A phenylalanine on a loop, beside a largely nonpolar helical surface, was the most distinctive residue of the binding site on this bacterial STAS domain-containing protein. An 85-residue minibinder was varied against it, each trial making two mutations in the best design so far. All structures and effects were obtained by computation, and none by experiment.

Target sequence: MQKYQLPHHLTFNNIKVVYQEVVALIHQGDALEISFDYIDTPNTLCSAFILACIKVSKAHHKKIFFVHVPKGVFVLLEHQDLISVVEGYCS

Starting binder: MDLLRFKRVFSLPFDGKLHTFRIIEAVLDPESRMILYTVEYRGKIYRGVLYFDPDDPPPSEEEIAYVIFLEVDGRVELKDEKEEQ

A model of the two together, with the target as the first chain:
Amino acid sequence: MQKYQLPHHLTFNNIKVVYQEVVALIHQGDALEISFDYIDTPNTLCSAFILACIKVSKAHHKKIFFVHVPKGVFVLLEHQDLISVVEGYCS
Amino acid sequence: MDLLRFKRVFSLPFDGKLHTFRIIEAVLDPESRMILYTVEYRGKIYRGVLYFDPDDPPPSEEEIAYVIFLEVDGRVELKDEKEEQ
């Protein structure tokens, strides 16, 4: 299983490059683990990123897992009514 | 950061497909740390709010549009279409 470590926060300035790197890894293997260990600034970009990754992984029949997702990101997902969409992908 | 207000039609390659969406209005307010947006995507209107960290470099219009697209497209593909017949 491939692993990807997110930077300390997702910004408008870095999210495109981060996403492009993740998409490349999704295509290279059968499964990808994305770690939120270093994320210290949960924001709505985190929720947008999670959705985009799930969409691409489903479209290409790949597995994706998000690990160590901070509580602040889950609070944002709950406010957006997205928990049901993401709950099977977070561990 | 100065107040930023824009409208723009974007076509973005995403996952091998060209996606077109229209930002009717996006307003970046540095006082509130918010970007308020109204977009048209696939014939429907979507409104939302993004928050940004003023300690980060100010986002360009292209960077803002990319994030809006990720958020709106993700909701359309994974949630709103799931609720349709």

Initially, the binder surrounded that residue, target Phe12, with Ile35, Leu50, Phe52, Pro59, Glu63 and Val67. Its helix continued across the target toward Leu51, Lys55 and Val85. Every mutation below belongs to the binder.

Trial 1 combined Asp53→Tyr and Lys79→Arg. Asp53, in a loop, had no steady contact, while helical Lys79 formed a salt bridge with target Asp81. Modelled in complex, the variant was seemingly no different as a binder, and was not kept. The tyrosine lay against target His9, Thr11, Thr41 and Asn43, but the arginine gave up the salt bridge for a hydrogen bond to the backbone of target Gln80. Gain and loss may have cancelled.

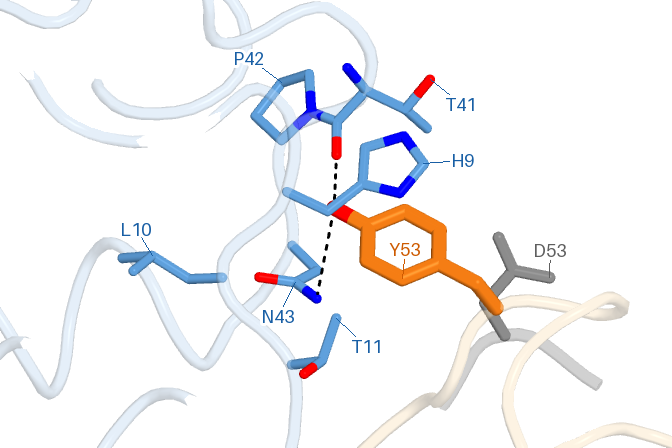
Asp53→Tyr near target His9, Thr11, Thr41 and Asn43, with the old side chain gray, the new one orange and target residues blue. Dashes in these pictures mark polar contacts in a single prediction; the discussion ignores those that don't recur across predictions.

Trial 2 made Leu50→Ala in a strand and Pro59→Glu in a loop. Both original residues rested on target Phe12. Against the target, the variant was predicted to perform worse than the starting design. Alanine only grazed the ring and glutamate left it, which probably stripped nonpolar cover from the phenylalanine.

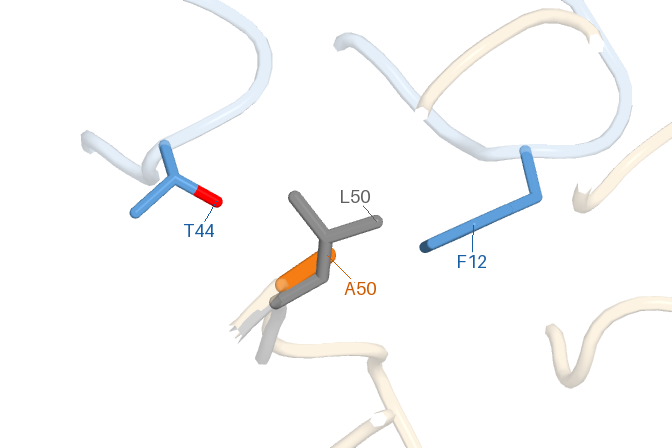
Leu50→Ala near target Phe12 and Thr44.

Trial 3 altered the helix with Val67→Phe and Leu78→Lys. Val67 touched target Phe12 and Leu45, and Leu78 lay among target Leu51, Ile54, Lys55 and Val85. The prediction was that these mutations greatly weakened binding. No reliable complex emerged, so the cause was uncertain: a ring might have crowded the valine's space, or a positive charge might have suited the leucine's oily surroundings poorly.

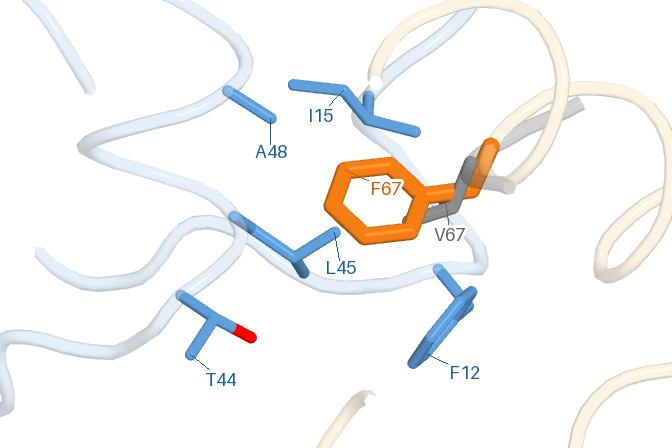
Val67→Phe near target Phe12, Ile15 and Leu45.

Trial 4 introduced Tyr66→Arg and Leu70→His, at helical positions that contacted target Lys16 and Ile15, respectively. The modelled variant was seemingly a much weaker binder. Arginine brought a positive charge close to target Lys16, and histidine met target Ala52 instead of Ile15. Repulsion and lost hydrophobic packing were both plausible causes.

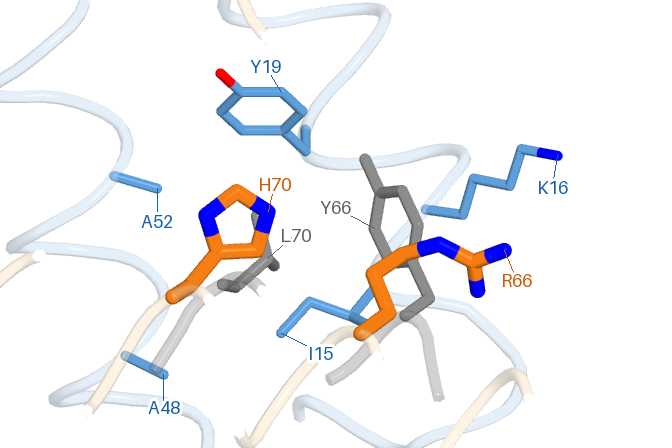
Leu70→His and Tyr66→Arg near target Ile15, Lys16 and Ala52.

Trial 5 paired Asp56→Glu with Glu63→Trp. The loop residue Asp56 was hydrogen-bonded to target His9, while helical Glu63 touched target Phe12 and bonded to Asn13. This variant was predicted to perform far worse than the starting design. Its placement on the target was too uncertain to assign contacts, although a bulky indole could hardly have reproduced the hydrogen bonding of a carboxylate.

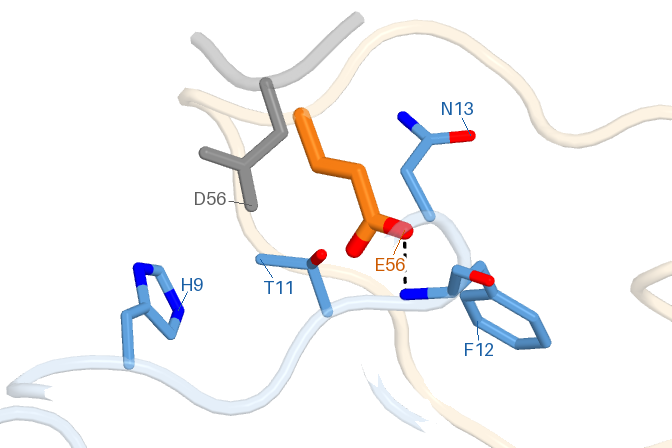
Asp56→Glu near target His9, Thr11 and Asn13.

Trial 6 made Tyr51→Asp and Glu77→Val. Tyr51, on a strand, merely brushed target Phe12, Thr44 and Leu45, and helical Glu77 leaned on target Lys55. The prediction was that the pair strengthened binding, and it became the best design so far. Asp51 settled against target Asn43 and Thr44, hydrogen-bonding to both the backbone and side chain of the threonine, while Val77 kept the lysine contact. The short polar residue probably fitted this edge better than the ring, though its effect was not isolated.

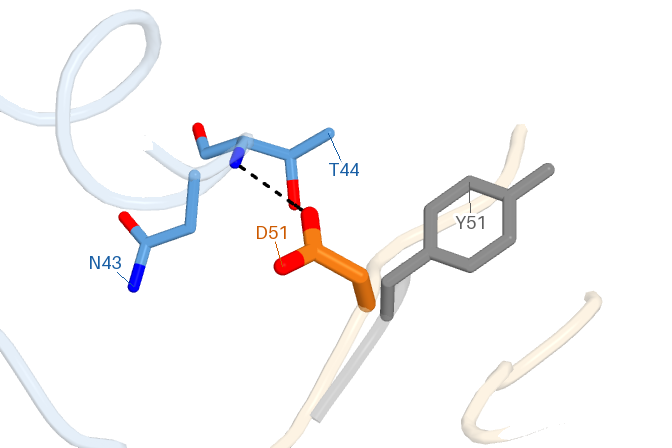
Tyr51→Asp near target Asn43 and Thr44.

Trial 7, built on this new design, tested Asp53→Leu and Pro57→Leu. These loop residues touched target His9 and Asn13, respectively. In the model, the variant was seemingly a weaker binder. Leu53 reached target His9 and Thr41, and the backbone of Leu57 bonded to target Asn13. The contacts offered little explanation, but removing a proline may have loosened the loop.

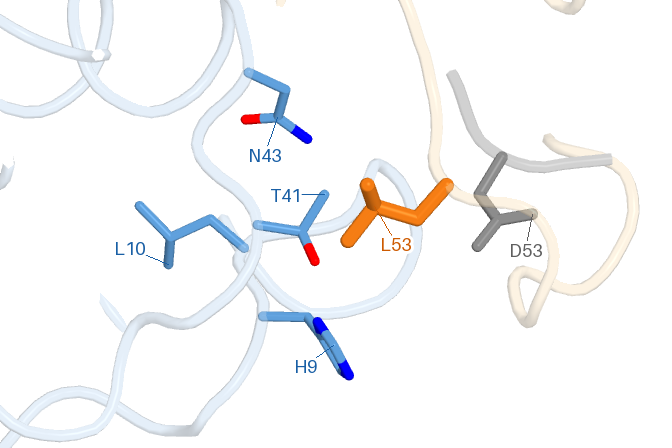
Asp53→Leu near target His9 and Thr41.

Trial 8 combined Pro59→Gln and Glu81→Asp. Pro59 rested on target Phe12, and Glu81, on the helix, formed a salt bridge with target Lys58. The variant was predicted to perform on par with the best design so far, which was retained. The salt bridge survived, and although glutamine left the phenylalanine, the binder's Pro58 took up contact with it. That substitution by a neighbour may explain the tolerance.

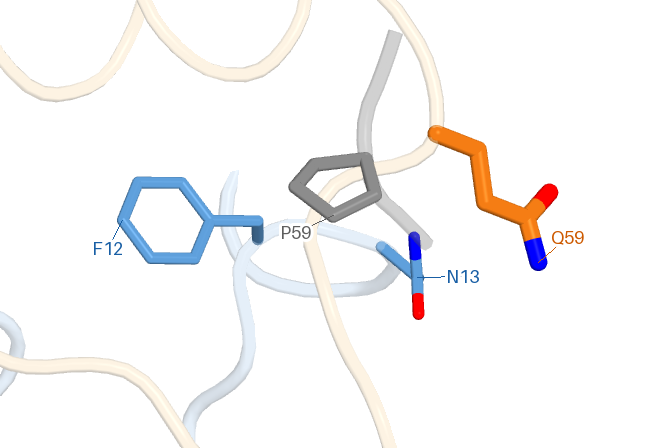
Pro59→Gln near target Phe12 and Asn13.

Trial 9 paired Leu50→Ala with Asp53→Glu, replacing residues that contacted target Phe12 and His9, respectively. The calculation indicated that these mutations weakened binding. Alanine scarcely reached the ring, and glutamate left the histidine and only skimmed target Thr41. Together with trials 2 and 8, this suggested that Leu50 mattered more than Pro59.

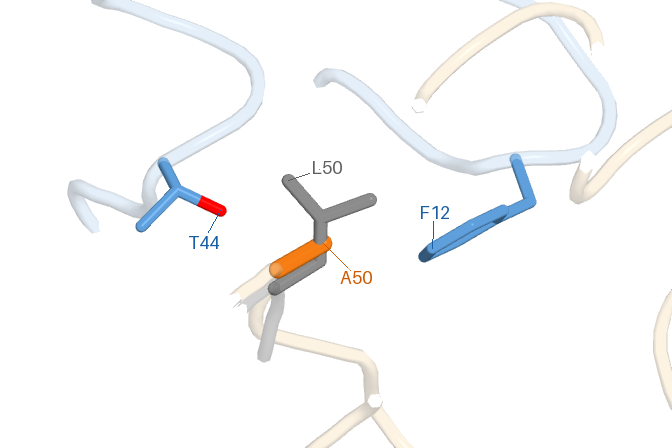
Leu50→Ala beside target Phe12 and Thr44.

Trial 10 made Ile35→Thr and Asp73→Lys. Ile35, on a strand, packed against target Phe12, and helical Asp73 formed a salt bridge with target Lys55. The modelled variant was seemingly a weaker binder. Threonine still touched the ring but placed a hydroxyl in a nonpolar cluster, while Lys73 faced another positive charge. Either could have been costly.

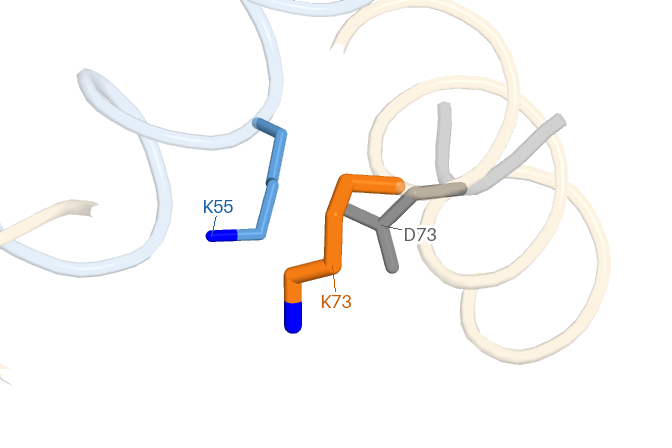
Asp73→Lys near target Lys55.

Trial 11 introduced Glu63→Asp and Leu78→Trp. Glu63 bonded to target Asn13, and Leu78 occupied the patch of target Leu51, Ile54, Lys55 and Val85. The variant was predicted to perform far worse than the best design so far. The shorter acid lost its hydrogen bond, and tryptophan retained only target Val85. Reach at one position and shape at the other seemed to matter, even with charge and hydrophobicity conserved.

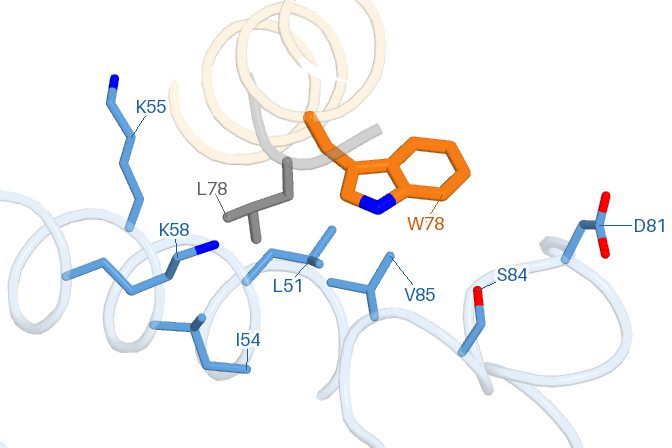
Leu78→Trp near target Leu51, Ile54, Lys55 and Val85.

Trial 12 changed the helix with Glu71→Tyr and Val77→Trp. Glu71 was hydrogen-bonded to target Gln80, and Val77 touched only target Lys55. The prediction was that binding strengthened, and both mutations were carried forward. Tyr71 lay against target Ala48 and Gln80, while Trp77 spread over target Leu51, Ile54, Lys55 and Lys58, partly taking over from the binder's Leu78. An indole probably suited this surface because lysine side chains offer hydrocarbon stems as well as charged tips. The binder's Arg75 also gained a hydrogen bond to the backbone of target Gln80.

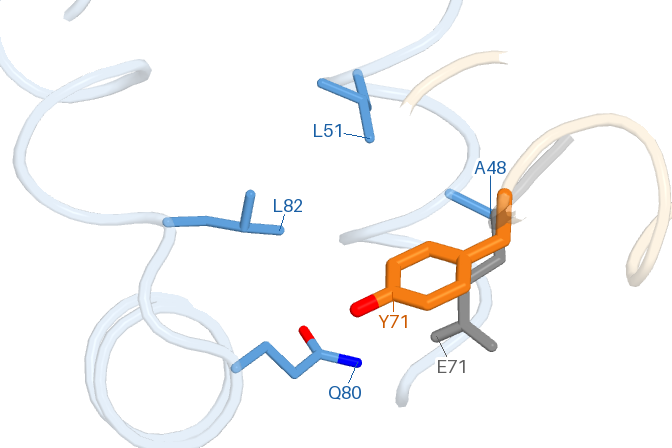
Glu71→Tyr near target Ala48 and Gln80.

Trial 13 combined Asp73→Asn and Arg75→Glu. Asp73 was paired with target Lys55, while helical Arg75 lay along target Leu51 and Leu82 and bonded to Gln80. Modelled in complex, the variant was seemingly a much weaker binder. Asparagine touched the lysine without a salt bridge, and glutamate held no steady contact. The loss could have arisen at either position.

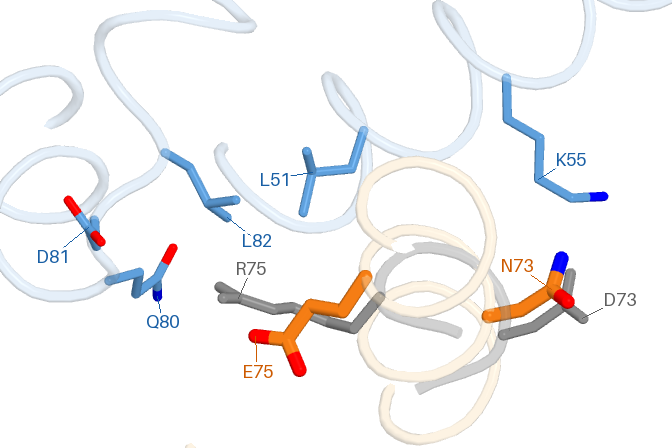
Arg75→Glu and Asp73→Asn near target Leu51, Lys55, Gln80 and Leu82.

Trial 14 paired Arg75→Glu with Asp56→Glu. Arg75 had the same contacts, whereas Asp56 now only brushed target His9, Thr11 and Asn13. The variant was predicted to perform worse than the best design so far. Glu56 remained marginal, and Glu75 kept only target Leu82. A carboxylate cannot donate a hydrogen bond to a backbone carbonyl as arginine can, making position 75 the likelier cause.

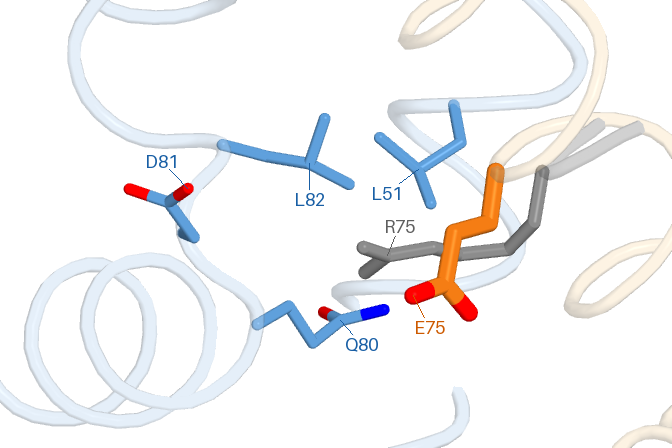
Arg75→Glu near target Leu51, Gln80 and Leu82.

Trial 15 made Val49→Gln and Tyr71→Asn. Val49, on a strand, had no steady contact, and Tyr71 touched target Ala48 and Gln80. The calculation indicated that binding was essentially unchanged, and neither mutation was adopted. Gln49 stayed clear of the target, while Asn71 still met target Ala48. The ring thus appeared dispensable, hinting that Trp77 had contributed more in trial 12.

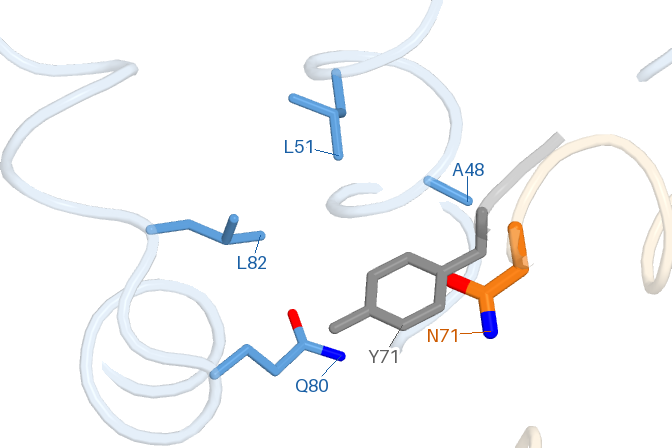
Tyr71→Asn near target Ala48 and Gln80.

Trial 16 tested Pro57→Ala with Arg75→Glu. Pro57 rested on target Asn13, and Arg75 engaged target Leu51, Gln80 and Leu82. The modelled variant was seemingly a far weaker binder. Alanine barely reached target Asn13, and glutamate only grazed target Leu51. A third setback with Glu75 strengthened the case for arginine, although losing the proline may have added to it.

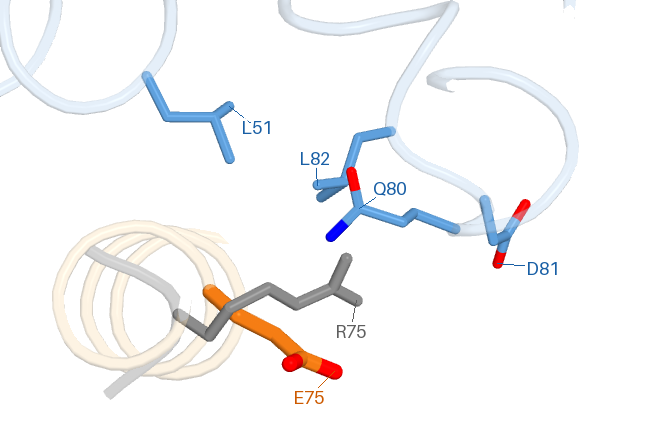
Arg75→Glu beside target Leu51, Gln80 and Leu82.

Trial 17 introduced Ile35→Val and Asp73→Gln, at the contacts with target Phe12 and Lys55, respectively. The variant was predicted to perform better than the best design so far, and replaced it. Valine kept a nonpolar contact with the ring, which the binder's Ile64 now also touched, and glutamine hydrogen-bonded to the lysine. The salt bridge was apparently unnecessary, perhaps because glutamine, longer than asparagine, could reach the amino group. The two contributions could not be separated.

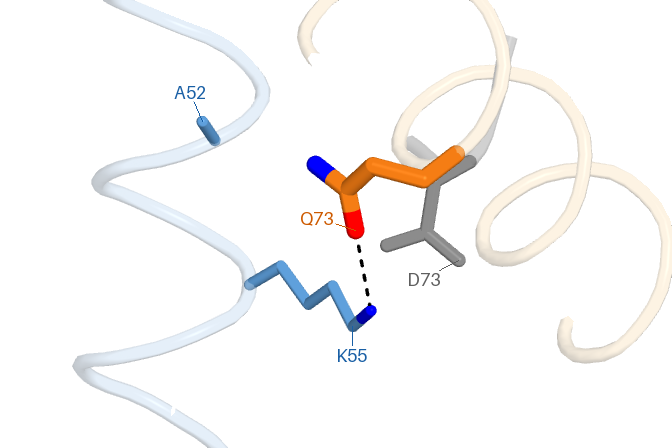
Asp73→Gln near target Ala52 and Lys55.

Trial 18 made Pro57→Ile and Val67→Ser. Pro57 packed against target Asn13 and bonded to it through the backbone, while Val67 touched target Phe12 and Leu45. The prediction was that binding weakened greatly. Isoleucine hardly met the asparagine, serine lost the leucine, and the binder's Asp56 let go of target His9. Taken with trial 3, this suggested that position 67 needed a compact nonpolar group, though a disturbed loop could also have been responsible.

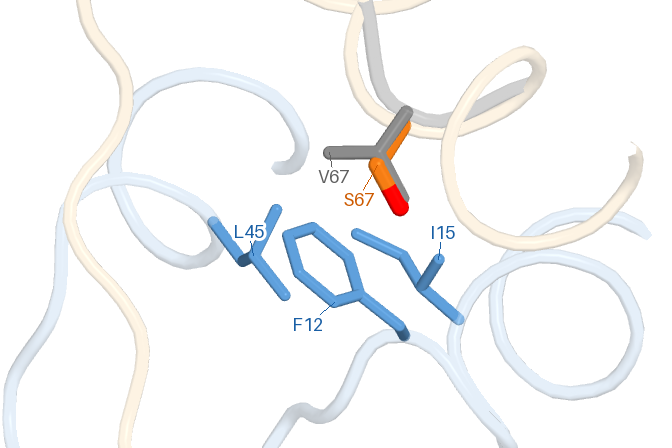
Val67→Ser near target Phe12, Ile15 and Leu45.

Trial 19 combined Leu50→Ala and Asp53→Tyr. Leu50 lay against target Phe12, and Asp53 had no steady partner. In the model, the variant was seemingly a much weaker binder. Alanine still touched the ring and tyrosine covered target His9, Thr11, Thr41 and Asn43, but the backbone of the binder's Asp51 lost its bond to target Thr44, and Asp56 its bond to target His9. The smaller residue probably filled the space less well, and the tyrosine's added contacts did not compensate.

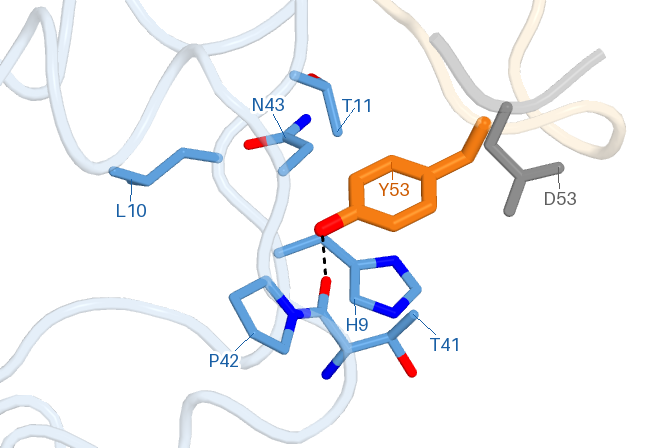
Asp53→Tyr beside target His9, Thr11, Thr41 and Asn43.

The best design overall came from trial 17, and differed from the start by Ile35→Val, Tyr51→Asp, Glu71→Tyr, Asp73→Gln and Glu77→Trp. Its interface was confidently modelled, and it was predicted to bind far better than the starting design.

Final binder: MDLLRFKRVFSLPFDGKLHTFRIIEAVLDPESRMVLYTVEYRGKIYRGVLDFDPDDPPPSEEEIAYVIFLYVQGRVWLKDEKEEQ

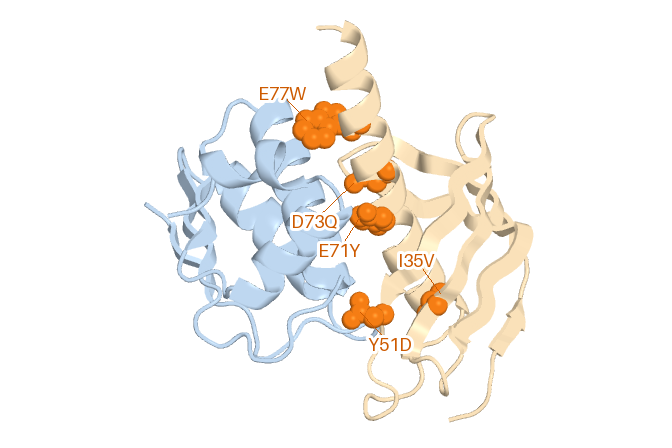
The final complex, with the target pale blue, the binder pale orange and side chains that differ from the start as orange spheres.

Since mutations came in pairs, preferences at single positions remained inferences. The predictions favored a close nonpolar enclosure for target Phe12, including the binder's Val35, Leu50, Phe52, Ile64 and Val67. Around it they favored polar groups of suitable reach: Asp51 for target Thr44 and Glu63 for target Asn13, with Pro57 preserved in the loop. Along the binder's helix, they favored Leu70 against target Ile15, Trp77 across target Leu51, Ile54, Lys55 and Lys58, and Leu78 against target Val85, supported by Gln73 bonding to target Lys55 and Arg75 to the backbone of target Gln80. Binder positions 49, 59 and 71 appeared more tolerant, and enlarging position 53 brought no predicted gain. The predictions argued against positive charges facing target Lys16 or Lys55, an acid at binder position 75, alanine at 50, and marked changes in size or polarity at 63, 67 and 78.